Q: The target is a bacterial NIPSNAP domain-containing protein: MKELGGHQHLGEIYEMRTYTYEPGAMPELLKRWADSLPDREKFSPLAAGMYTELGNLNKWMHIWPYKDLNHRAEVRAESSKLPNWPSGAPGRISQENKIMIPASCSPMH

The starting binder is a nanobody, numbered sequentially: QVQLQESGGGLVQPGGSLRLSCAASGSTVSDYSMGWYRQPPGKQREWVATIFLLGFILYADSVKGRFAISRDNAKNTVYLQMNDLKPEDTAVYYCNAKNRDGDSWGQGTQVTVSS

In silico complex, binder last:
């Protein structure tokens, strides 16, 4: 679905989720994510997923667009029924969620 | 595995309309995120529209307001209604079904918008 070279208007609100993991957890986490993400994306797309290379390490950040909070609730209720989602690894220390509004100048708006 | 067959392409004048059909067999369209892509002459294939499992729909900016994707589960078919066609819409149109093990694609149908 995602194509190179263009704006992505994927939703009206964007949820940014940031998870902190114990050192060493990232390779296993990313493998589990890669395995399960295709099934999750049948419901709604992932806009971005990134982990820290430098600075405050061991963070996994991922962004989910939705039409509105009711759409988010519906997607999360249905996707929670998947046998392989949510995808996580041992060693999660914390998580932080933010509902964000993309700026009009953003390619992701 | 799902097999996809597009139809409904053709030659049309600017401002005209066409409806593309994507008939599925081997599986049910309601089990997939279904989409349309197009490949203009001499360009890379580009995304056009997607209908997700719960019925949420996304469109590429270039077709929003002119194209409409829909799904008919009884006929196991996905449609792309294309209105107000422009020469820039000329392309081979492909139907797509997203799957864990890789996407399924149809063979494509040619749409040509020309005077």
């Amino acid at each position: 679905m995602k194509e190179l070279g263009g704006h992505q208007h994927l939703g009206e609100i964007y949820e940014m989720r940031t998870y902190t993991y114990e050192p060493g957890a990232m390779p296993e986490l990313l493998k589990r994510w890669a395995d399960s993400l295709p099934d999750r994306e049948k419901f709604s797309p992932l806009a971005a997923g990134m982990y820290t290379e430098l600075g405050n390490l061991n963070k996994w950040m991922h962004i989910w667009p939705y039409k509105d909070l009711n759409h988010r609730a519906e997607v999360r209720a249905e996707s929670s029924k998947l046998p392989n989602w949510p995808s996580g690894a041992p060693g999660r220390i914390s998580q932080e969620n933010k509902i964000m509004i993309p700026a009009s100048c953003s390619p992701m708006h | 595995q799902v097999q996809l067959q597009e139809s409904g392409g053709g030659l049309v004048q600017p401002g005209g309309s066409l409806r593309l059909s994507c008939a599925a067999s081997g599986s049910t369209v309601s089990d997939y995120s279904m989409g349309w892509y197009r490949q203009p002459p001499g360009k890379q294939r580009e995304w056009v529209a997607t209908i997700f499992l719960l019925g949420f729909i996304l469109y590429a900016d270039s077709v929003k307001g002119r194209f409409a994707i829909s799904r008919d589960n009884a006929k196991n078919t996905v449609y792309l209604q294309m209105n107000d066609l422009k020469p820039e819409d000329t392309a081979v149109y492909y139907c797509n079904a997203k799957n864990r093990d890789g996407d399924s694609w149809g063979q494509g149908t040619q749409v040509t918008v020309s005077s």

Structures and outcomes alike are computed from modelled interfaces, not measured.

The first mutant has phenylalanine in place of both Leu54 and Lys98. Leu54, in CDR2, rests against the target's helical Phe43, Glu74, Val75 and Glu78, while Lys98, in CDR3, grazes its Lys42. Would binding differ from the starting design's?

A: Yes, it is predicted to be far weaker, and no reliable pose emerges. A rigid ring may fit poorly where leucine sits, but either mutation could be responsible.

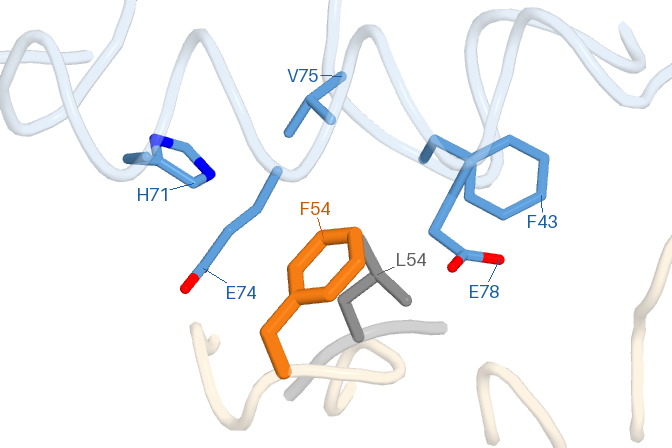
Phenylalanine in place of Leu54 near target Phe43, Glu74, Val75 and Glu78, with the old side chain gray, the new one orange and target residues blue. Here and below, any dashes link polar atoms that lie close in one sampled model; the text counts only contacts that most of the models share.

Q: CDR2's Leu58 touches the target's loop residues Leu10 and Pro45, and CDR3's Arg100 forms a salt bridge with its Asp39. Is glutamate in place of Leu58, with serine in place of Arg100, favourable?

A: No, the prediction is strongly unfavourable, with no dependable pose. A charge against two nonpolar side chains is a plausible cost, though serine may contribute.

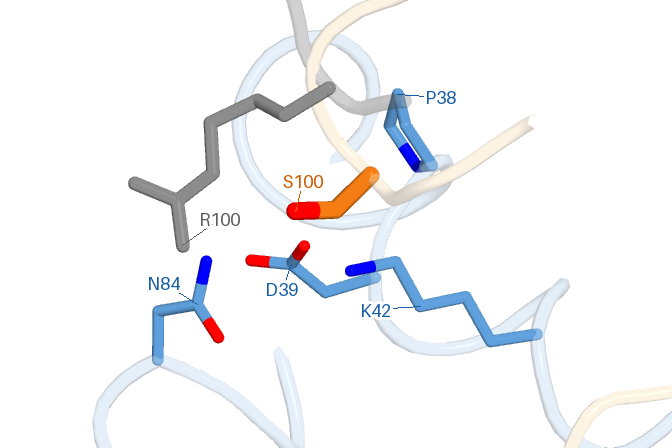
Serine in place of Arg100, overlaid on the earlier pose near target Pro38, Asp39 and Lys42.

Q: CDR2's Leu53 contacts target Lys42 and Phe43, with a backbone-to-backbone hydrogen bond to Lys42. With glutamine in place of Leu53 and alanine in place of its neighbour Leu54, would binding strengthen?

A: No, it is expected to weaken greatly, and the pose becomes uncertain. One side chain turns polar and the other shrinks, probably removing nonpolar cover from target Phe43.

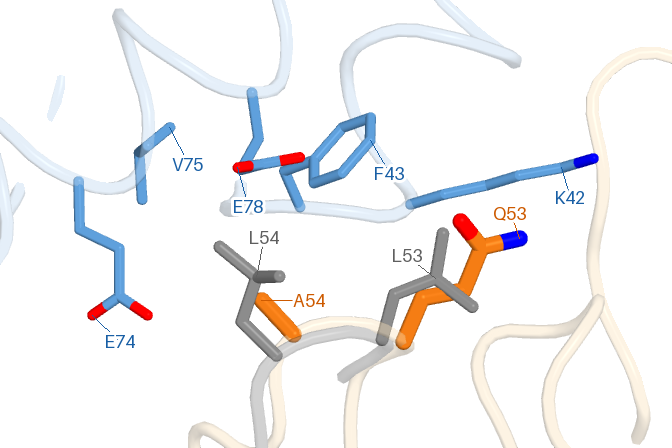
Glutamine and alanine in place of Leu53 and Leu54, overlaid on the earlier pose near target Lys42, Phe43 and Val75.

Q: CDR2's Thr50 makes no lasting target contact. How does aspartate in place of Thr50, with valine in place of Leu53, rank against the running best, still the starting design?

A: About level in the predictions, so neither is kept. Asp50 makes no lasting contact either, and Val53 preserves the backbone bond and both partners, which may explain the tolerance. Elsewhere, Arg100 gains contact with target Pro38, and framework Tyr37 loses its hydrogen bond to target Met1.

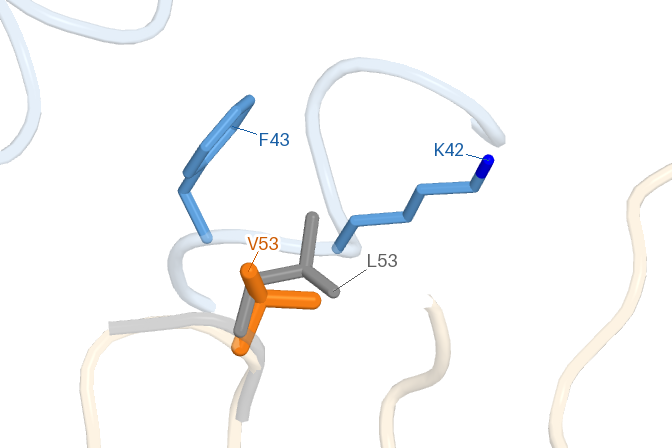
Valine in place of Leu53, beside target Lys42 and Phe43.

Q: Would isoleucine in place of Thr50, with tryptophan in place of the salt-bridging Arg100, change binding?

A: Yes, modelled binding is much weaker, without a trustworthy pose. Tryptophan may be too bulky against the target helix carrying Asp39, but isoleucine's effect is not separated.

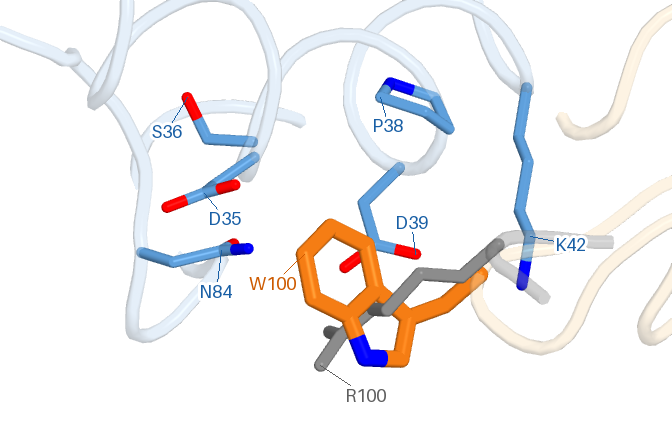
Tryptophan in place of Arg100, overlaid on the earlier pose near target Asp35, Pro38 and Asp39.

Q: CDR2's Phe56 lies against target Lys67 and His71. Is tryptophan in place of Phe56, with alanine in place of Arg100, favourable?

A: Yes, it is predicted to be favourable, and both enter the running best. Trp56 keeps those partners and reaches the target's loop residues Leu10, Gly11, Ser44 and Pro45, plus Tyr66 on a strand. Ala100 still touches target Asp39 without the salt bridge. Lys98 gains target Pro38, while Tyr37 loses its bond to target Met1. The larger ring plausibly fills spare room, though the gain belongs to the pair.

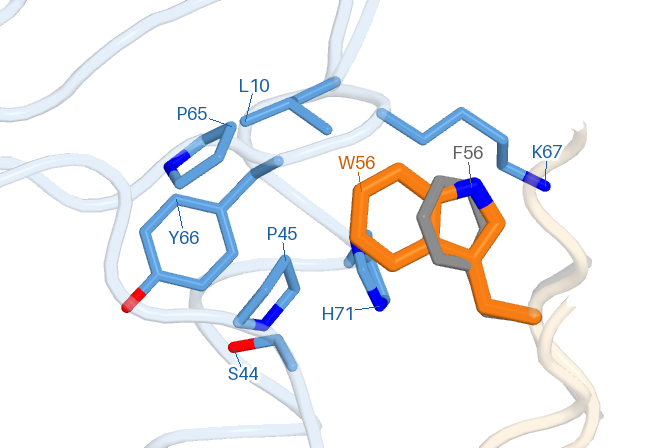
Tryptophan in place of Phe56, among target Leu10, Pro45, Tyr66, Lys67 and His71.

Q: If the binder carried lysine in place of that widely contacting Trp56, would binding strengthen?

A: No, predicted binding falls sharply and no pose is reliable. A thin, charged chain probably cannot replace the ring's broad surface, especially beside the target's positive Lys67.

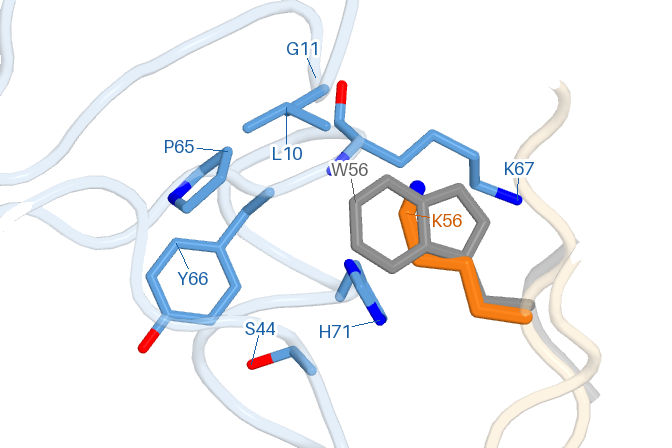
Lysine in place of Trp56, overlaid on the earlier pose near target Leu10, Tyr66, Lys67 and His71.

Q: CDR1's Tyr32 only brushes target Lys42, while Leu54 still meets target Phe43 and Val75. Where does arginine in place of Tyr32, with phenylalanine in place of Leu54, rank?

A: Far below the running best, by prediction, with an unresolved pose. Arginine might repel target Lys42, or Phe54 might crowd the helices.

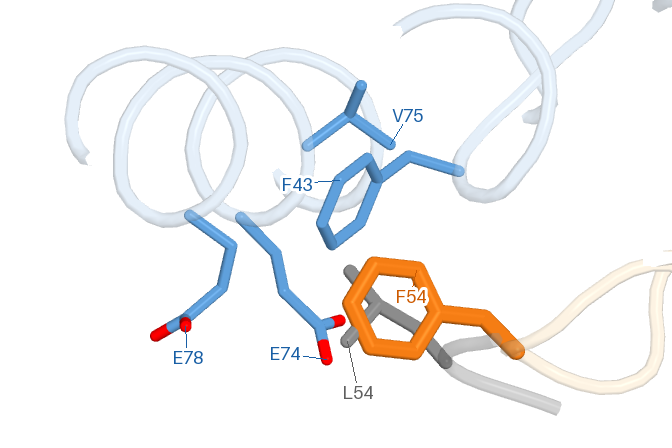
Phenylalanine in place of Leu54, near target Phe43, Glu74, Val75 and Glu78.

Q: CDR1's Ser33 touches target Lys42. Would alanine in place of Ser33, with phenylalanine in place of Trp56, alter binding?

A: Yes, computed binding is far weaker, with no convincing pose. Returning to the smaller ring presumably gives up tryptophan's reach. Yet the starting design holds a pose with Phe56, so Ala33 or Ala100 may also matter.

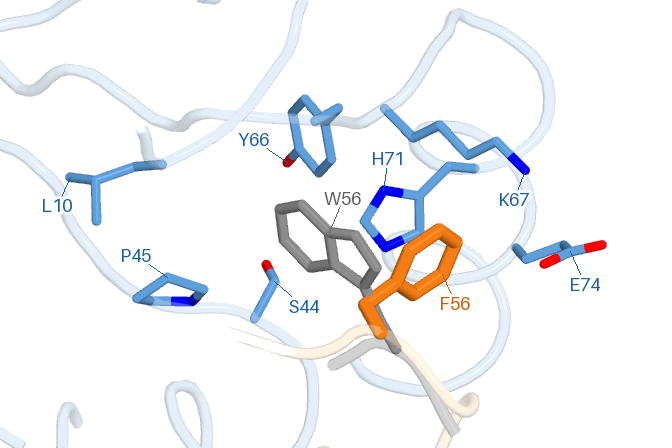
Phenylalanine in place of Trp56, near target Leu10, Pro45, Lys67 and His71.

Q: CDR1's Asp31 skims target Lys42, and CDR3's Gly102 has no persistent contact. Is serine in place of both Asp31 and Gly102 favourable?

A: Yes, the predictions favour it, and both serines join the running best. Neither gains a contact. The binder's Asn99 now meets target Lys42, while Ser33 loosens from that residue and Lys98 from target Glu41. The loops may settle differently, but the contacts do not clearly explain the gain.

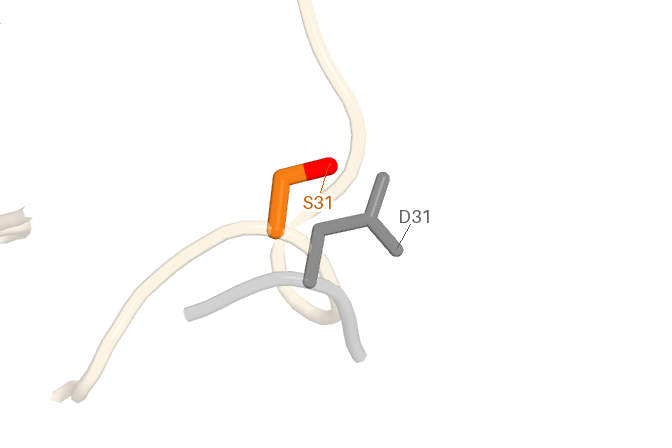
Serine in place of Asp31, with no target residue close enough to draw.

Q: CDR2's Phe52 spans target Lys42, Phe43, Ser44 and Pro45, where a helix runs into a loop. With leucine in place of Phe52 and phenylalanine in place of Leu54, would binding strengthen?

A: No, it is expected to weaken severely, leaving the pose in doubt. The swap preserves overall composition, suggesting that the placement of each shape matters more than total hydrophobicity.

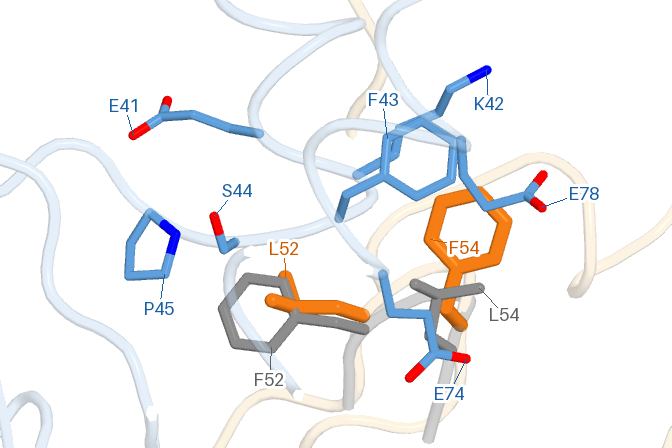
Leucine in place of Phe52 and phenylalanine in place of Leu54, overlaid on the earlier pose near target Lys42, Phe43, Pro45 and Glu74.

Q: How does isoleucine in place of Leu53, which touches target Lys42 and Phe43, rank on its own?

A: Far below the running best in the model. Ile53 keeps the backbone bond and contact with target Lys42 but loses Phe43, which may be the cost. Branching near the backbone cannot be the whole reason, since valine shares it and was tolerated in an earlier background.

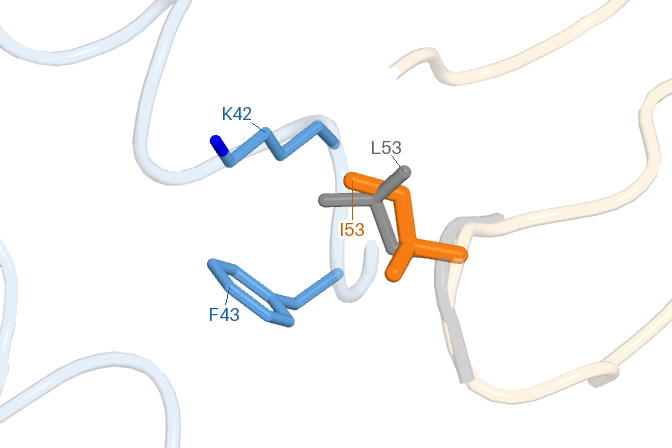
Isoleucine in place of Leu53, beside target Lys42 and Phe43.

Q: Would asparagine in place of Leu53, with methionine in place of Leu58, the partner of target Leu10 and Pro45, make a difference?

A: Yes, predicted binding is much weaker, and no pose stands out. Polar asparagine probably suits target Phe43 poorly, though flexible methionine could also fit less snugly.

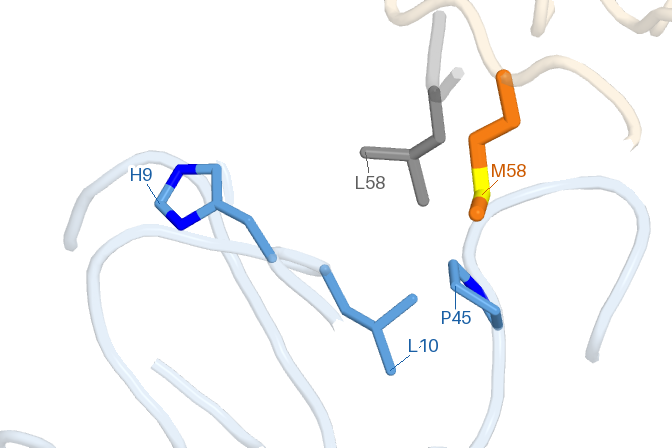
Methionine in place of Leu58, near target His9, Leu10 and Pro45.

Q: Phe52 and Leu58 both touch target Pro45. Is leucine in place of Phe52, with tyrosine in place of Leu58, favourable?

A: No, it is computed to be very unfavourable, without a credible pose. Shrinking one side chain and enlarging the other may spoil the fit around that proline, but their effects cannot be told apart.

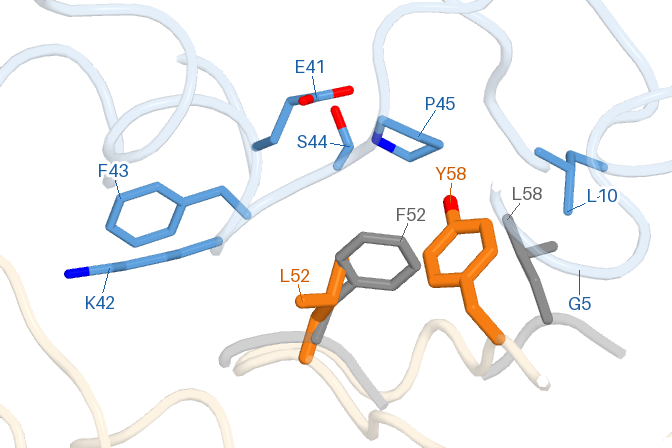
Leucine in place of Phe52 and tyrosine in place of Leu58, near target Leu10, Phe43 and Pro45.

Q: Lys98 now rests against target Pro38. If the binder carried tyrosine in place of Lys98, would binding strengthen?

A: No, it is predicted to weaken. Tyr98 keeps target Pro38 and adds Lys2. Elsewhere, the binder's Arg45 forms a salt bridge with target Glu3, Asp61 hydrogen-bonds to the backbone of target His9, and Asp103 touches target Lys2. These additions do not explain the decline, though losing a positive charge near the acidic helix might.

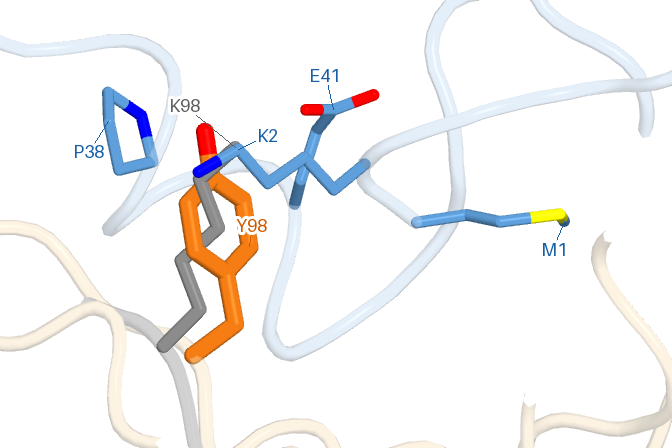
Tyrosine in place of Lys98, near target Lys2, Pro38 and Glu41.

Q: Ala100 now both touches target Asp39 and hydrogen-bonds to it through its own backbone. Where does valine in place of Ala100 rank?

A: Far below the running best, as modelled. Val100 keeps the contact but loses the hydrogen bond, perhaps because its branched side chain displaces the backbone.

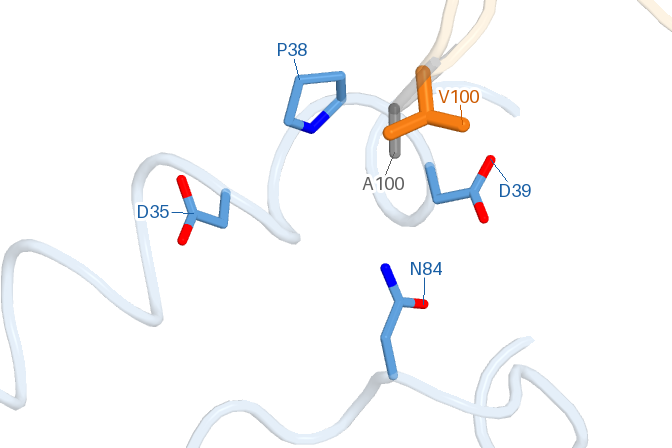
Valine in place of Ala100, near target Asp35, Pro38 and Asp39.

Q: Would phenylalanine in place of Leu54 alone, against target Phe43, Glu74, Val75 and Glu78, change binding?

A: Yes, it is predicted to be far weaker, with no reliable pose. This isolates the mutation and suggests that the ring is too large or rigid for this helical patch. It could account for the earlier pairs containing it, without clearing their other mutations.

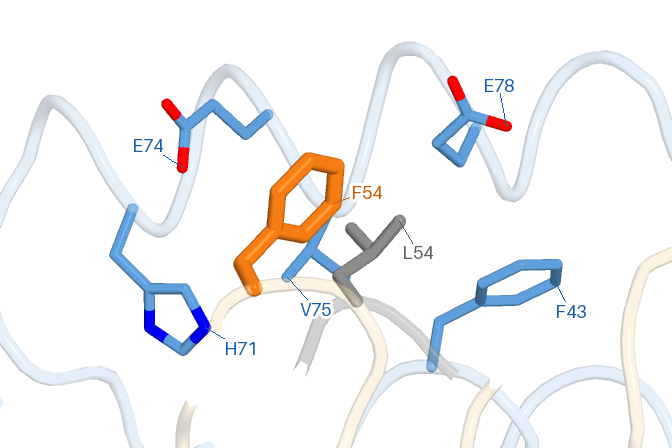
Phenylalanine in place of Leu54, near target Phe43, His71, Glu74, Val75 and Glu78.

Q: Ser33 now makes only glancing contact with target Glu41 and Lys42. Is arginine in place of Ser33 favourable?

A: Yes, the prediction is favourable, and it enters the running best. Arg33 forms a salt bridge with target Glu41, the likely source of the gain: its long, positive side chain reaches a carboxylate that serine hardly engages.

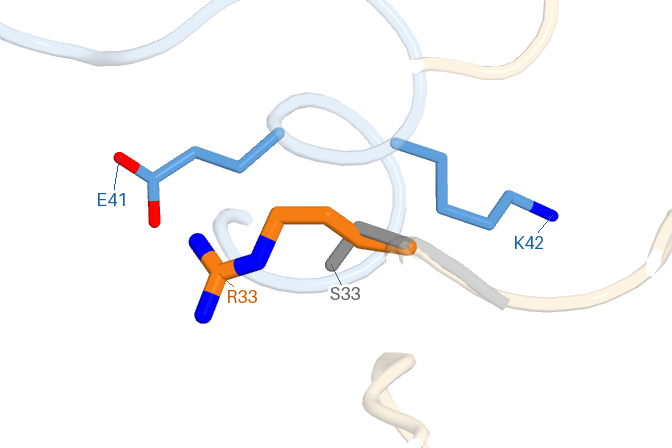
Arginine in place of Ser33, beside target Glu41 and Lys42.

Q: Which design is best overall?

A: That last mutant, carrying Ser31, Arg33, Trp56, Ala100 and Ser102. It is predicted to bind far better than the start, with moderate confidence in its interface.

Its sequence is: QVQLQESGGGLVQPGGSLRLSCAASGSTVSSYRMGWYRQPPGKQREWVATIFLLGWILYADSVKGRFAISRDNAKNTVYLQMNDLKPEDTAVYYCNAKNADSDSWGQGTQVTVSS

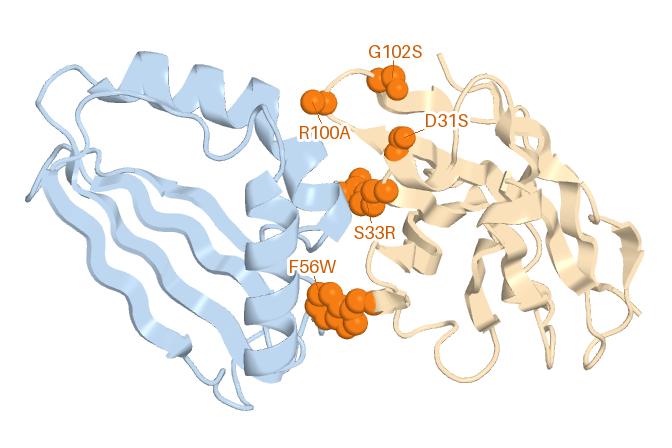
The final complex, with the target pale blue, the binder pale orange and side chains that differ from the start as orange spheres.

Q: What does this target want from a binder?

A: The predictions favour a closely fitted, nonpolar CDR2. Phe52 covers target Glu41 through Pro45, Leu53 holds the backbone bond to target Lys42 while touching Phe43, and Leu54 sits against target Phe43 and Val75. Trp56 spreads across the target's loops to Tyr66 and His71, and Leu58 covers its Leu10 and Pro45. The support for Phe52 and Leu58 comes from paired mutations, so it is less direct.

Along the target's acidic helix, they favour arginine at binder position 33 to pair with Glu41, lysine at 98 beside Pro38, and alanine at 100, with its backbone bonded to Asp39. The serines at 31 and 102 help as a pair, for unclear reasons.

They disfavour isoleucine at 53, phenylalanine at 54, lysine at 56, tyrosine at 98 and valine at 100, each tried alone. Paired mutations also caution against polar side chains at 53 and charge at 58. Extra bulk or extra contacts alone do not ensure stronger predicted binding.